Student: The target is the BRCT domain of the rat DNA repair protein XRCC1: ELGKILQGVVVVLSGFQNPFRSELRDKALELGAKYRPDWTPDSTHLICAFANTPKYSQVLGLGGRIVRKEWVLDCYRMRRRLPSRRYLM

The starting antibody Fv, numbered sequentially along each chain, is: VH: QVQLVQSGAEVKKPGASVKVSCKAFGYTFTDHNIHWVRQAPGQGLEWVGWINPNLGVTNYAQKFQGRVTMTRDTSISTAYMELSRLRSDDTAVYYCARGGPGFGELAIWGQGTMVTVSS VL: DIQMTQSPSSVSASVGDRVTIACRASESISMPLNWYQQRPGKAPQLLIYAANRLHSGVPSRFSGSGSGTDFTLTINSLQPEDFATYYCQQVKSLLSTFGGGTKLEIK

In silico complex, binder last:
């Protein structure tokens, strides 16, 4: 089921511009993820366009998982949960 | 069982270097930062730095910048901390600890490695 | 690097007392703060993460609160096993810092 693919995932985005930022968020939500504007205790993944953003540095120092947008886009296209480890940045 | 096992005690002279190892068991080594924290006898905890084992990226406390090098070998799930130009005030127990996934919390600690620096 | 100031440096209290330990950051930290207990001769153990969340297995008499620059650890109804030194830890950006510690002595 599409809405269960990213069940349990809580995403934060960094470095993307609208309209793509909204499209990326909407795809993650459609896959069953939750979205937060900033890193919170329940956040699981930072989706980041570039290294060295303030959010990237924050999450890297905390040891959170930082992944490229392709993780969400590939999960969406392939309609299955792909290991986020392959997309770490 | 999630566990960090450190190398044994070291005795060094001033000016030497020491390299402490920290082998990880029971989890995917590359998923968590490894922190190094030291404690001089009778003193508090002092953060030395961390390494991201996946990327090899490191960050050190300013006090240790230029004297500490943190590395890892992902094939054997082992992190290392090397401290150079040792002084007597580097005498301490050196701990490795696994950083948490979200808030840098250190829930898993190694047993500690005593490094003694004396002439 | 952010400096963390812990107070008091030591405290004596009786079993059953309420004890509060404070930590102050040299600048506002947007990330929550972590607390550790260290018994003599042992590695530190995580008590509280994210300022107020108890780590698994930690008794409910421990609680944390605070934000910004000022954080507290509270022990309600002190028990004999709570004799230890307590440390706060902040994480901001790429760095971390521990407070100087508070030694809790049980009368």
């Amino acid at each position: 089921e599409l809405g269960k693919i990213l069940q349990g995932v809580v995403v934060v985005l960094s470095g993307f511009q609208n309209p793509f930022r909204s499209e990326l968020r909407d795809k993650a939500l459609e896959l069953g993820a939750k979205y937060r504007p900033d890193w919170t205790p329940d956040s699981t993944h930072l989706i980041c366009a570039f290294a060295n953003t303030p959010k990237y540095s924050q999450v890297l120092g905390l040891g959170g998982r930082i992944v490229r947008k392709e993780w969400v886009l590939d999960c969406y296209r392939m309609r299955r949960r792909l290991p986020s480890r392959r997309y770490l940045m | 069982q999630v566990q960090l096992v450190q190398s044994g005690a070291e005795v060094k002279k001033p000016g030497a270097s020491v390299k402490v190892s920290c082998k990880a068991f029971g989890y995917t080594f590359t998923d968590h930062n490894i922190h190094w924290v030291r404690q001089a006898p009778g003193q508090g905890l002092e953060w030395v730095g961390w390494i991201n084992p996946n990327l090899g990226v490191t960050n050190y406390a300013q006090k240790f910048q230029g004297r500490v090098t943190m590395t890892r070998d992902t094939s054997i799930s082992t992190a290392y901390m090397e401290l150079s130009r040792l002084r007597s005030d580097d005498t301490a127990v050196y701990y490795c600890a696994r950083g948490g996934p979200g808030f840098g919390e250190l829930a898993i600690w190694g047993q500690g490695t005593m490094v003694t620096v004396s002439s | 690097d952010i400096q963390m100031t812990q107070s008091p440096s030591s405290v004596s209290a009786s079993v059953g007392d309420r004890v509060t330990i404070a930590c102050r950051a040299s600048e506002s930290i947007s990330m929550p703060l972590n607390w550790y207990q260290q018994r003599p001769g042992k590695a530190p153990q995580l008590l509280i993460y994210a300022a107020n969340r108890l780590h698994s297995g930690v008794p409910s008499r421990f609680s944390g609160s605070g934000s910004g620059t000022d954080f507290t650890l509270t022990i309600n109804s002190l028990q004999p096993e709570d004799f230890a030194t307590y440390y706060c830890q902040q994480v901001k950006s790429l760095l971390s810092t521990f407070g100087g510690g508070t030694k809790l002595e049980i009368k």

All structures and binding effects here are computed predictions, not experimental findings.

The first trial is heavy D31→K. What happens to this aspartate's salt bridges with target R65 and R85?

Tutor: The modelled interaction gets far weaker, leaving no reliable pose in which to look for them. Lysine probably turns attraction to those arginines into repulsion.

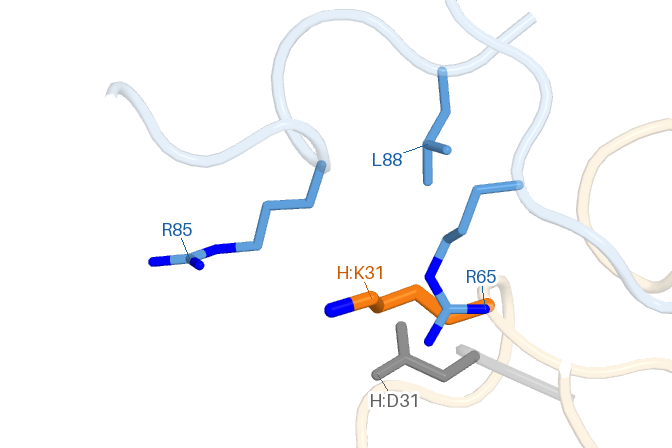
Heavy D31→K, with the old side chain gray, the new one orange, and target R65, R85 and L88 blue. Dashes in these pictures mark polar contacts in a single prediction; the text follows the consensus of the predictions, so the two can differ.

Student: What about heavy N33→W / light L94→S? The asparagine hydrogen-bonds to the backbone of target L60, and the leucine rests against target S57 and L60.

Tutor: This variant is expected to be a much weaker binder and cannot be placed confidently. Crowding by tryptophan or lost leucine packing could be responsible.

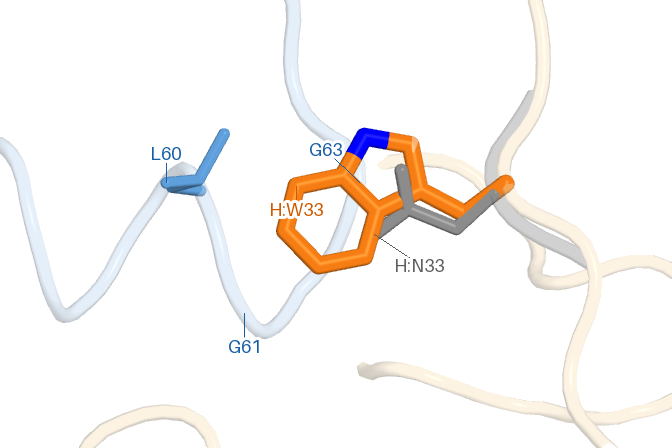
Heavy N33→W, laid onto the earlier pose, with target L60, G61 and G63.

Student: Heavy G104 in CDR-H3 shares a backbone hydrogen bond with target L62. How does heavy G104→L fare?

Tutor: It is predicted to be strongly deleterious, and no dependable pose emerges. Such a close backbone approach probably leaves little room for a side chain.

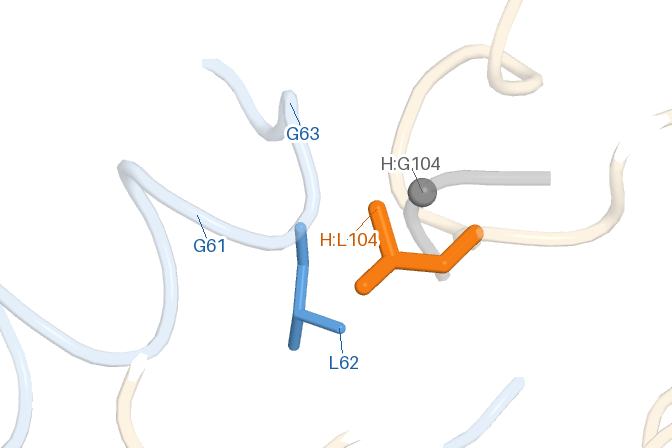
Heavy G104→L beside target G61, L62 and G63.

Student: And heavy W50→L, where tryptophan lies against target L60 and G61?

Tutor: That is predicted to be neutral. Leucine only grazes target G61, and light L94 loses contact with target S57, so this packing seems dispensable. The starting design remains the parent sequence.

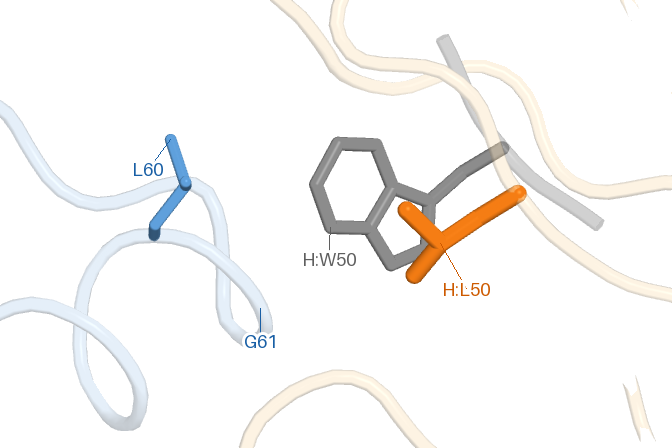
Heavy W50→L beside target L60 and G61.

Student: Next is light P32→Y / light A50→V. The proline has no consistent contact, and the alanine just brushes target P41.

Tutor: The modelled interaction gets stronger, and both replacements enter the parent sequence. Tyrosine settles against target L62 and valine against target P41. Covering more nonpolar surface may help, though this trial cannot apportion the credit.

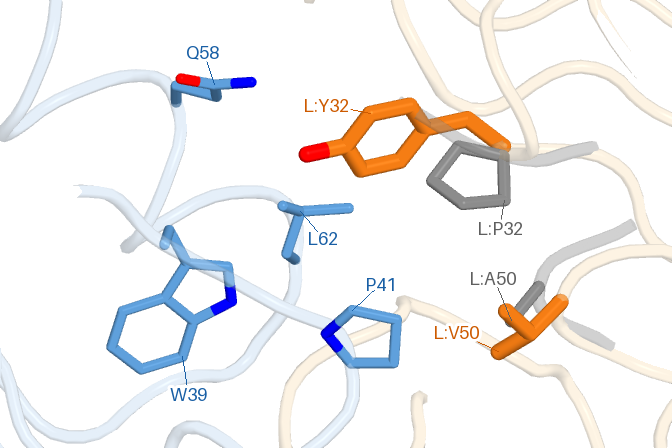
Light P32→Y / light A50→V with target W39, P41, Q58 and L62.

Student: The backbone of heavy G102 hydrogen-bonds to target W39 and L62. What does heavy G102→L do?

Tutor: A weaker binder is expected. Both bonds give way to glancing contacts with target W39, S43, T44, L62 and G63, although heavy P101 gains a backbone bond to target G64. The added side chain probably displaces the loop.

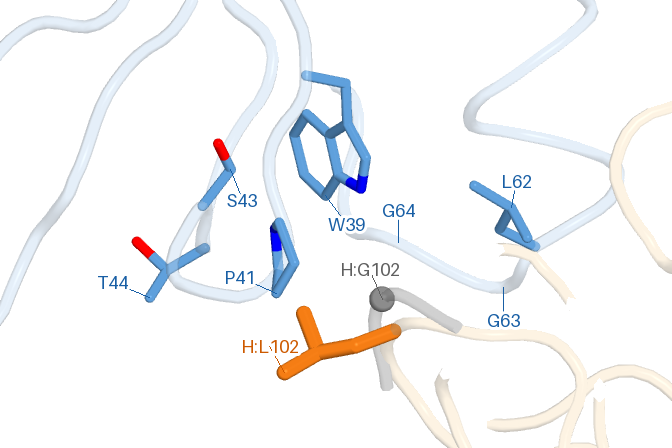
Heavy G102→L among target W39, P41, S43, T44, L62, G63 and G64.

Student: How about heavy F103→L / light Y32→L? The phenylalanine touches target P41 and shares a backbone bond with target L62, which the tyrosine also contacts.

Tutor: Together they are predicted to be neutral, so the parent sequence stays. Heavy L103 still meets target P41 but lacks the backbone bond, and light L32 has no lasting contact. The contacts do not explain why these losses are tolerated.

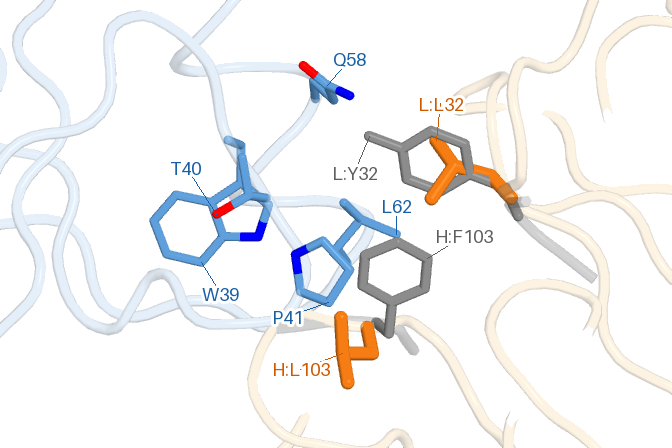
Heavy F103→L / light Y32→L with target W39, T40, P41, Q58 and L62.

Student: Returning to heavy N33 and its bond to the target L60 backbone, what does heavy N33→Y give?

Tutor: The modelled interaction gets weaker. Tyrosine keeps that bond and leans on target G63, while heavy F103 and light Y32 gain contacts, but heavy V57 leaves target L60. The ring may shift the overall fit unfavorably.

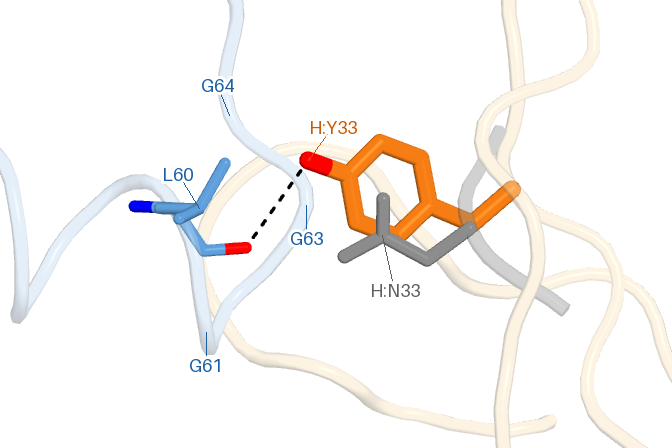
Heavy N33→Y beside target L60, G61, G63 and G64.

Student: And heavy N33→D / light R53→Q, changing that same asparagine and an arginine that skims target P41?

Tutor: The pair is predicted to be strongly deleterious, with no trustworthy pose. A negative charge near backbone carbonyls could be costly, but the light replacement may also contribute.

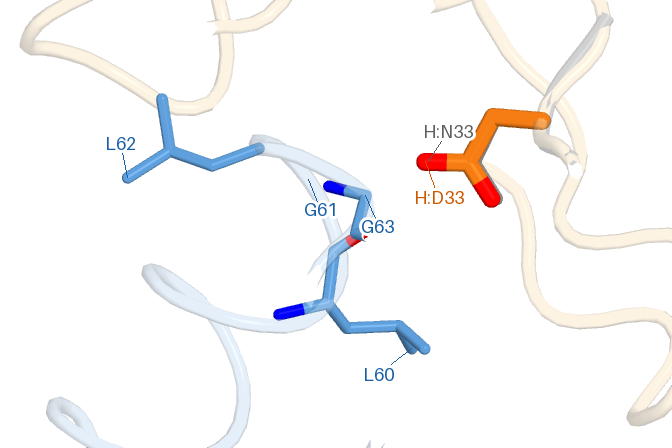
Heavy N33→D, laid onto the earlier pose, with target L60, L62, G61 and G63.

Student: What if heavy N33→L puts a nonpolar side chain by the target L60 backbone?

Tutor: Predicted binding is about the same, and the parent sequence keeps asparagine. Leucine trades the hydrogen bond for packing against target G63. Heavy D31 also loses its bridge to target R85, and heavy V57 its contact with target L60. Modest size and no charge may matter more here than the bond.

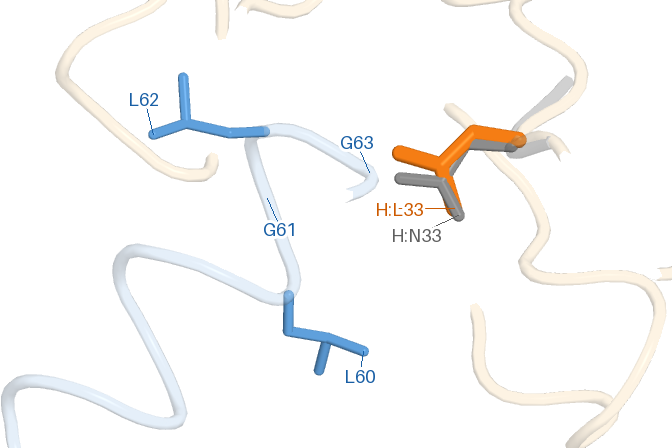
Heavy N33→L beside target L60, G61, L62 and G63.

Student: Heavy N54 in CDR-H2 hardly reaches target L88. What follows from heavy N54→R?

Tutor: It is expected to be a stronger binder and becomes the parent sequence. Arginine lies against target L88, so its reach may help, possibly along with its charged tip.

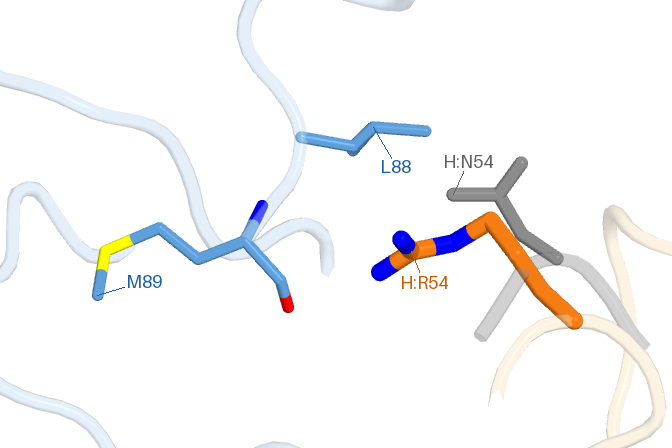
Heavy N54→R beside target L88 and M89.

Student: Light V50→A restores the original residue where valine sits against target P41. What happens?

Tutor: The replacement is predicted to be beneficial and is carried forward. Alanine now also fits against target P41, so a methyl group seems sufficient. This suggests that light Y32 supplies the gain in the earlier pair.

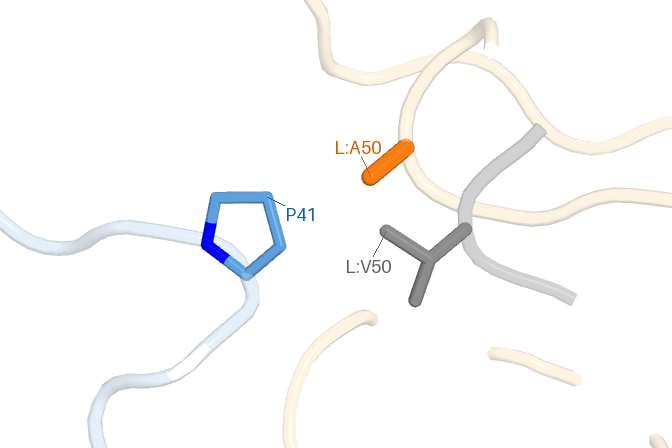
Light V50→A beside target P41.

Student: Consider heavy P101→I / heavy F103→T. The proline lightly touches target L62, G63 and G64. The phenylalanine now covers target W39, T40 and P41, and bonds to the target L62 backbone.

Tutor: The modelled interaction gets stronger, and both join the parent sequence. Isoleucine meets target R65, while threonine retains only target P41. Heavy G102 adds a backbone bond to target G63, and light Y32 gains packing with target W39 and a bond to the target T40 backbone, though heavy L55 leaves target L60. The loops may seat better, but neither replacement can be credited alone.

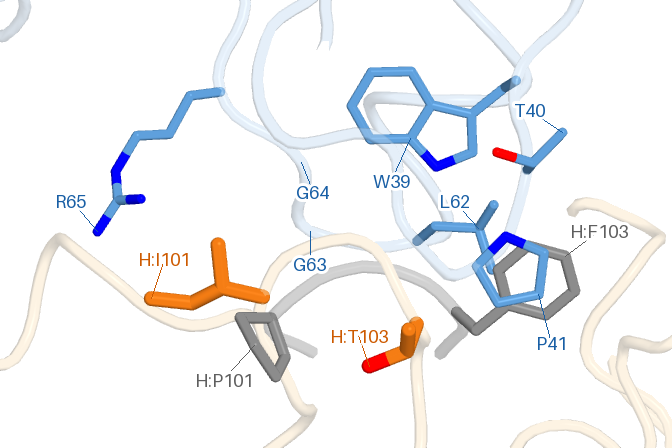
Heavy P101→I / heavy F103→T with target W39, T40, P41, L62, G63, G64 and R65.

Student: With heavy R54 resting on target L88, what does heavy R54→E do?

Tutor: It is predicted to be deleterious. Glutamate keeps that contact and forms a salt bridge with target R85, and heavy T103 gains a backbone bond to target L62. However, heavy N33, heavy V57 and light Y32 lose contacts with target G61, L60 and W39, respectively, which may outweigh the gains.

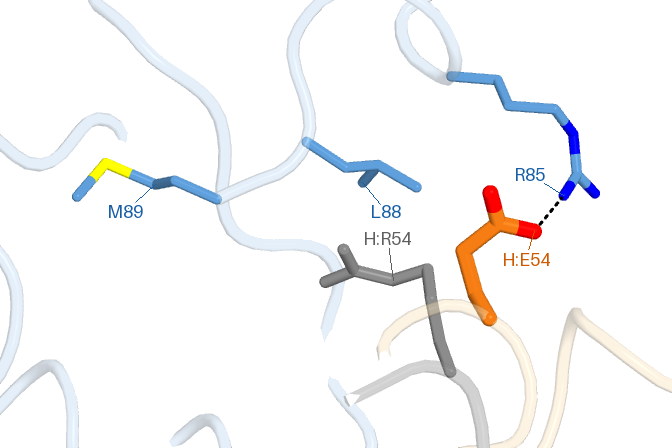
Heavy R54→E with target R85, L88 and M89.

Student: And heavy R54→M, at the same contact with target L88?

Tutor: This is expected to be a weaker binder. Methionine still touches target L88, and heavy T103 gains the same backbone bond, so the contacts offer no explanation. Reach alone seems insufficient.

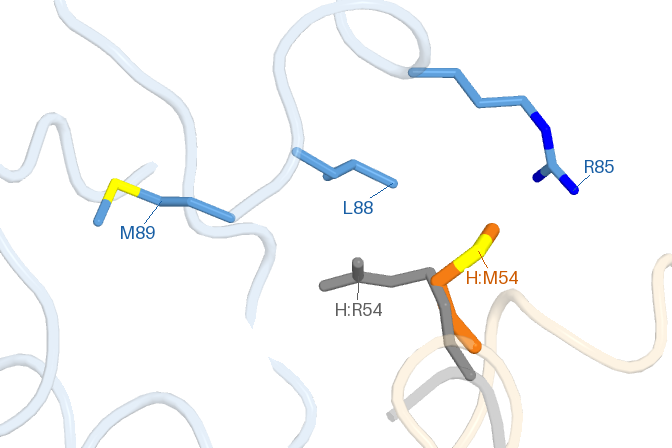
Heavy R54→M with target R85, L88 and M89.

Student: Which design ranks highest overall?

Tutor: The one carrying heavy N54→R / heavy P101→I / heavy F103→T / light P32→Y. Its interface is confidently modelled, and it is expected to be a far stronger binder than the start: VH: QVQLVQSGAEVKKPGASVKVSCKAFGYTFTDHNIHWVRQAPGQGLEWVGWINPRLGVTNYAQKFQGRVTMTRDTSISTAYMELSRLRSDDTAVYYCARGGIGTGELAIWGQGTMVTVSS VL: DIQMTQSPSSVSASVGDRVTIACRASESISMYLNWYQQRPGKAPQLLIYAANRLHSGVPSRFSGSGSGTDFTLTINSLQPEDFATYYCQQVKSLLSTFGGGTKLEIK

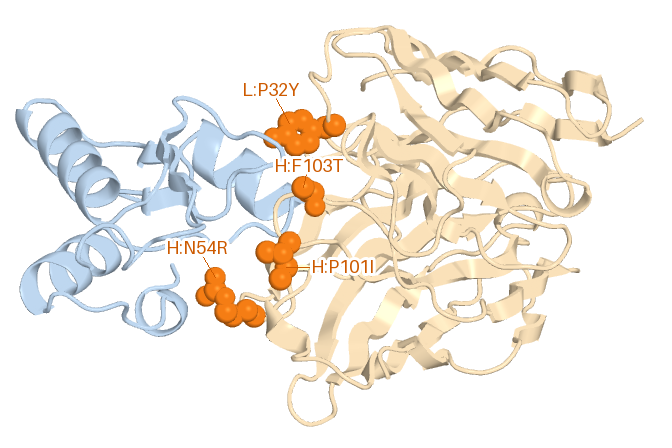
The final complex, with the target pale blue, the binder pale orange, and side chains that differ from the start as orange spheres.

Student: What does this target want from a binder?

Tutor: The predictions favor glycines at heavy 102 and 104, letting the CDR-H3 backbone hydrogen-bond to target W39, L62 and G63, and an acidic heavy 31 facing target R85. They prefer a modest, uncharged heavy 33 near target L60, arginine at heavy 54 against target L88, and heavy I101 and T103 together against target R65 and P41. Tyrosine at light 32 and a small light 50 appear to suit the patch around target P41.

They disfavor lysine at heavy 31, aromatic bulk and possibly negative charge at heavy 33, glutamate or methionine at heavy 54, and leucine in place of either glycine.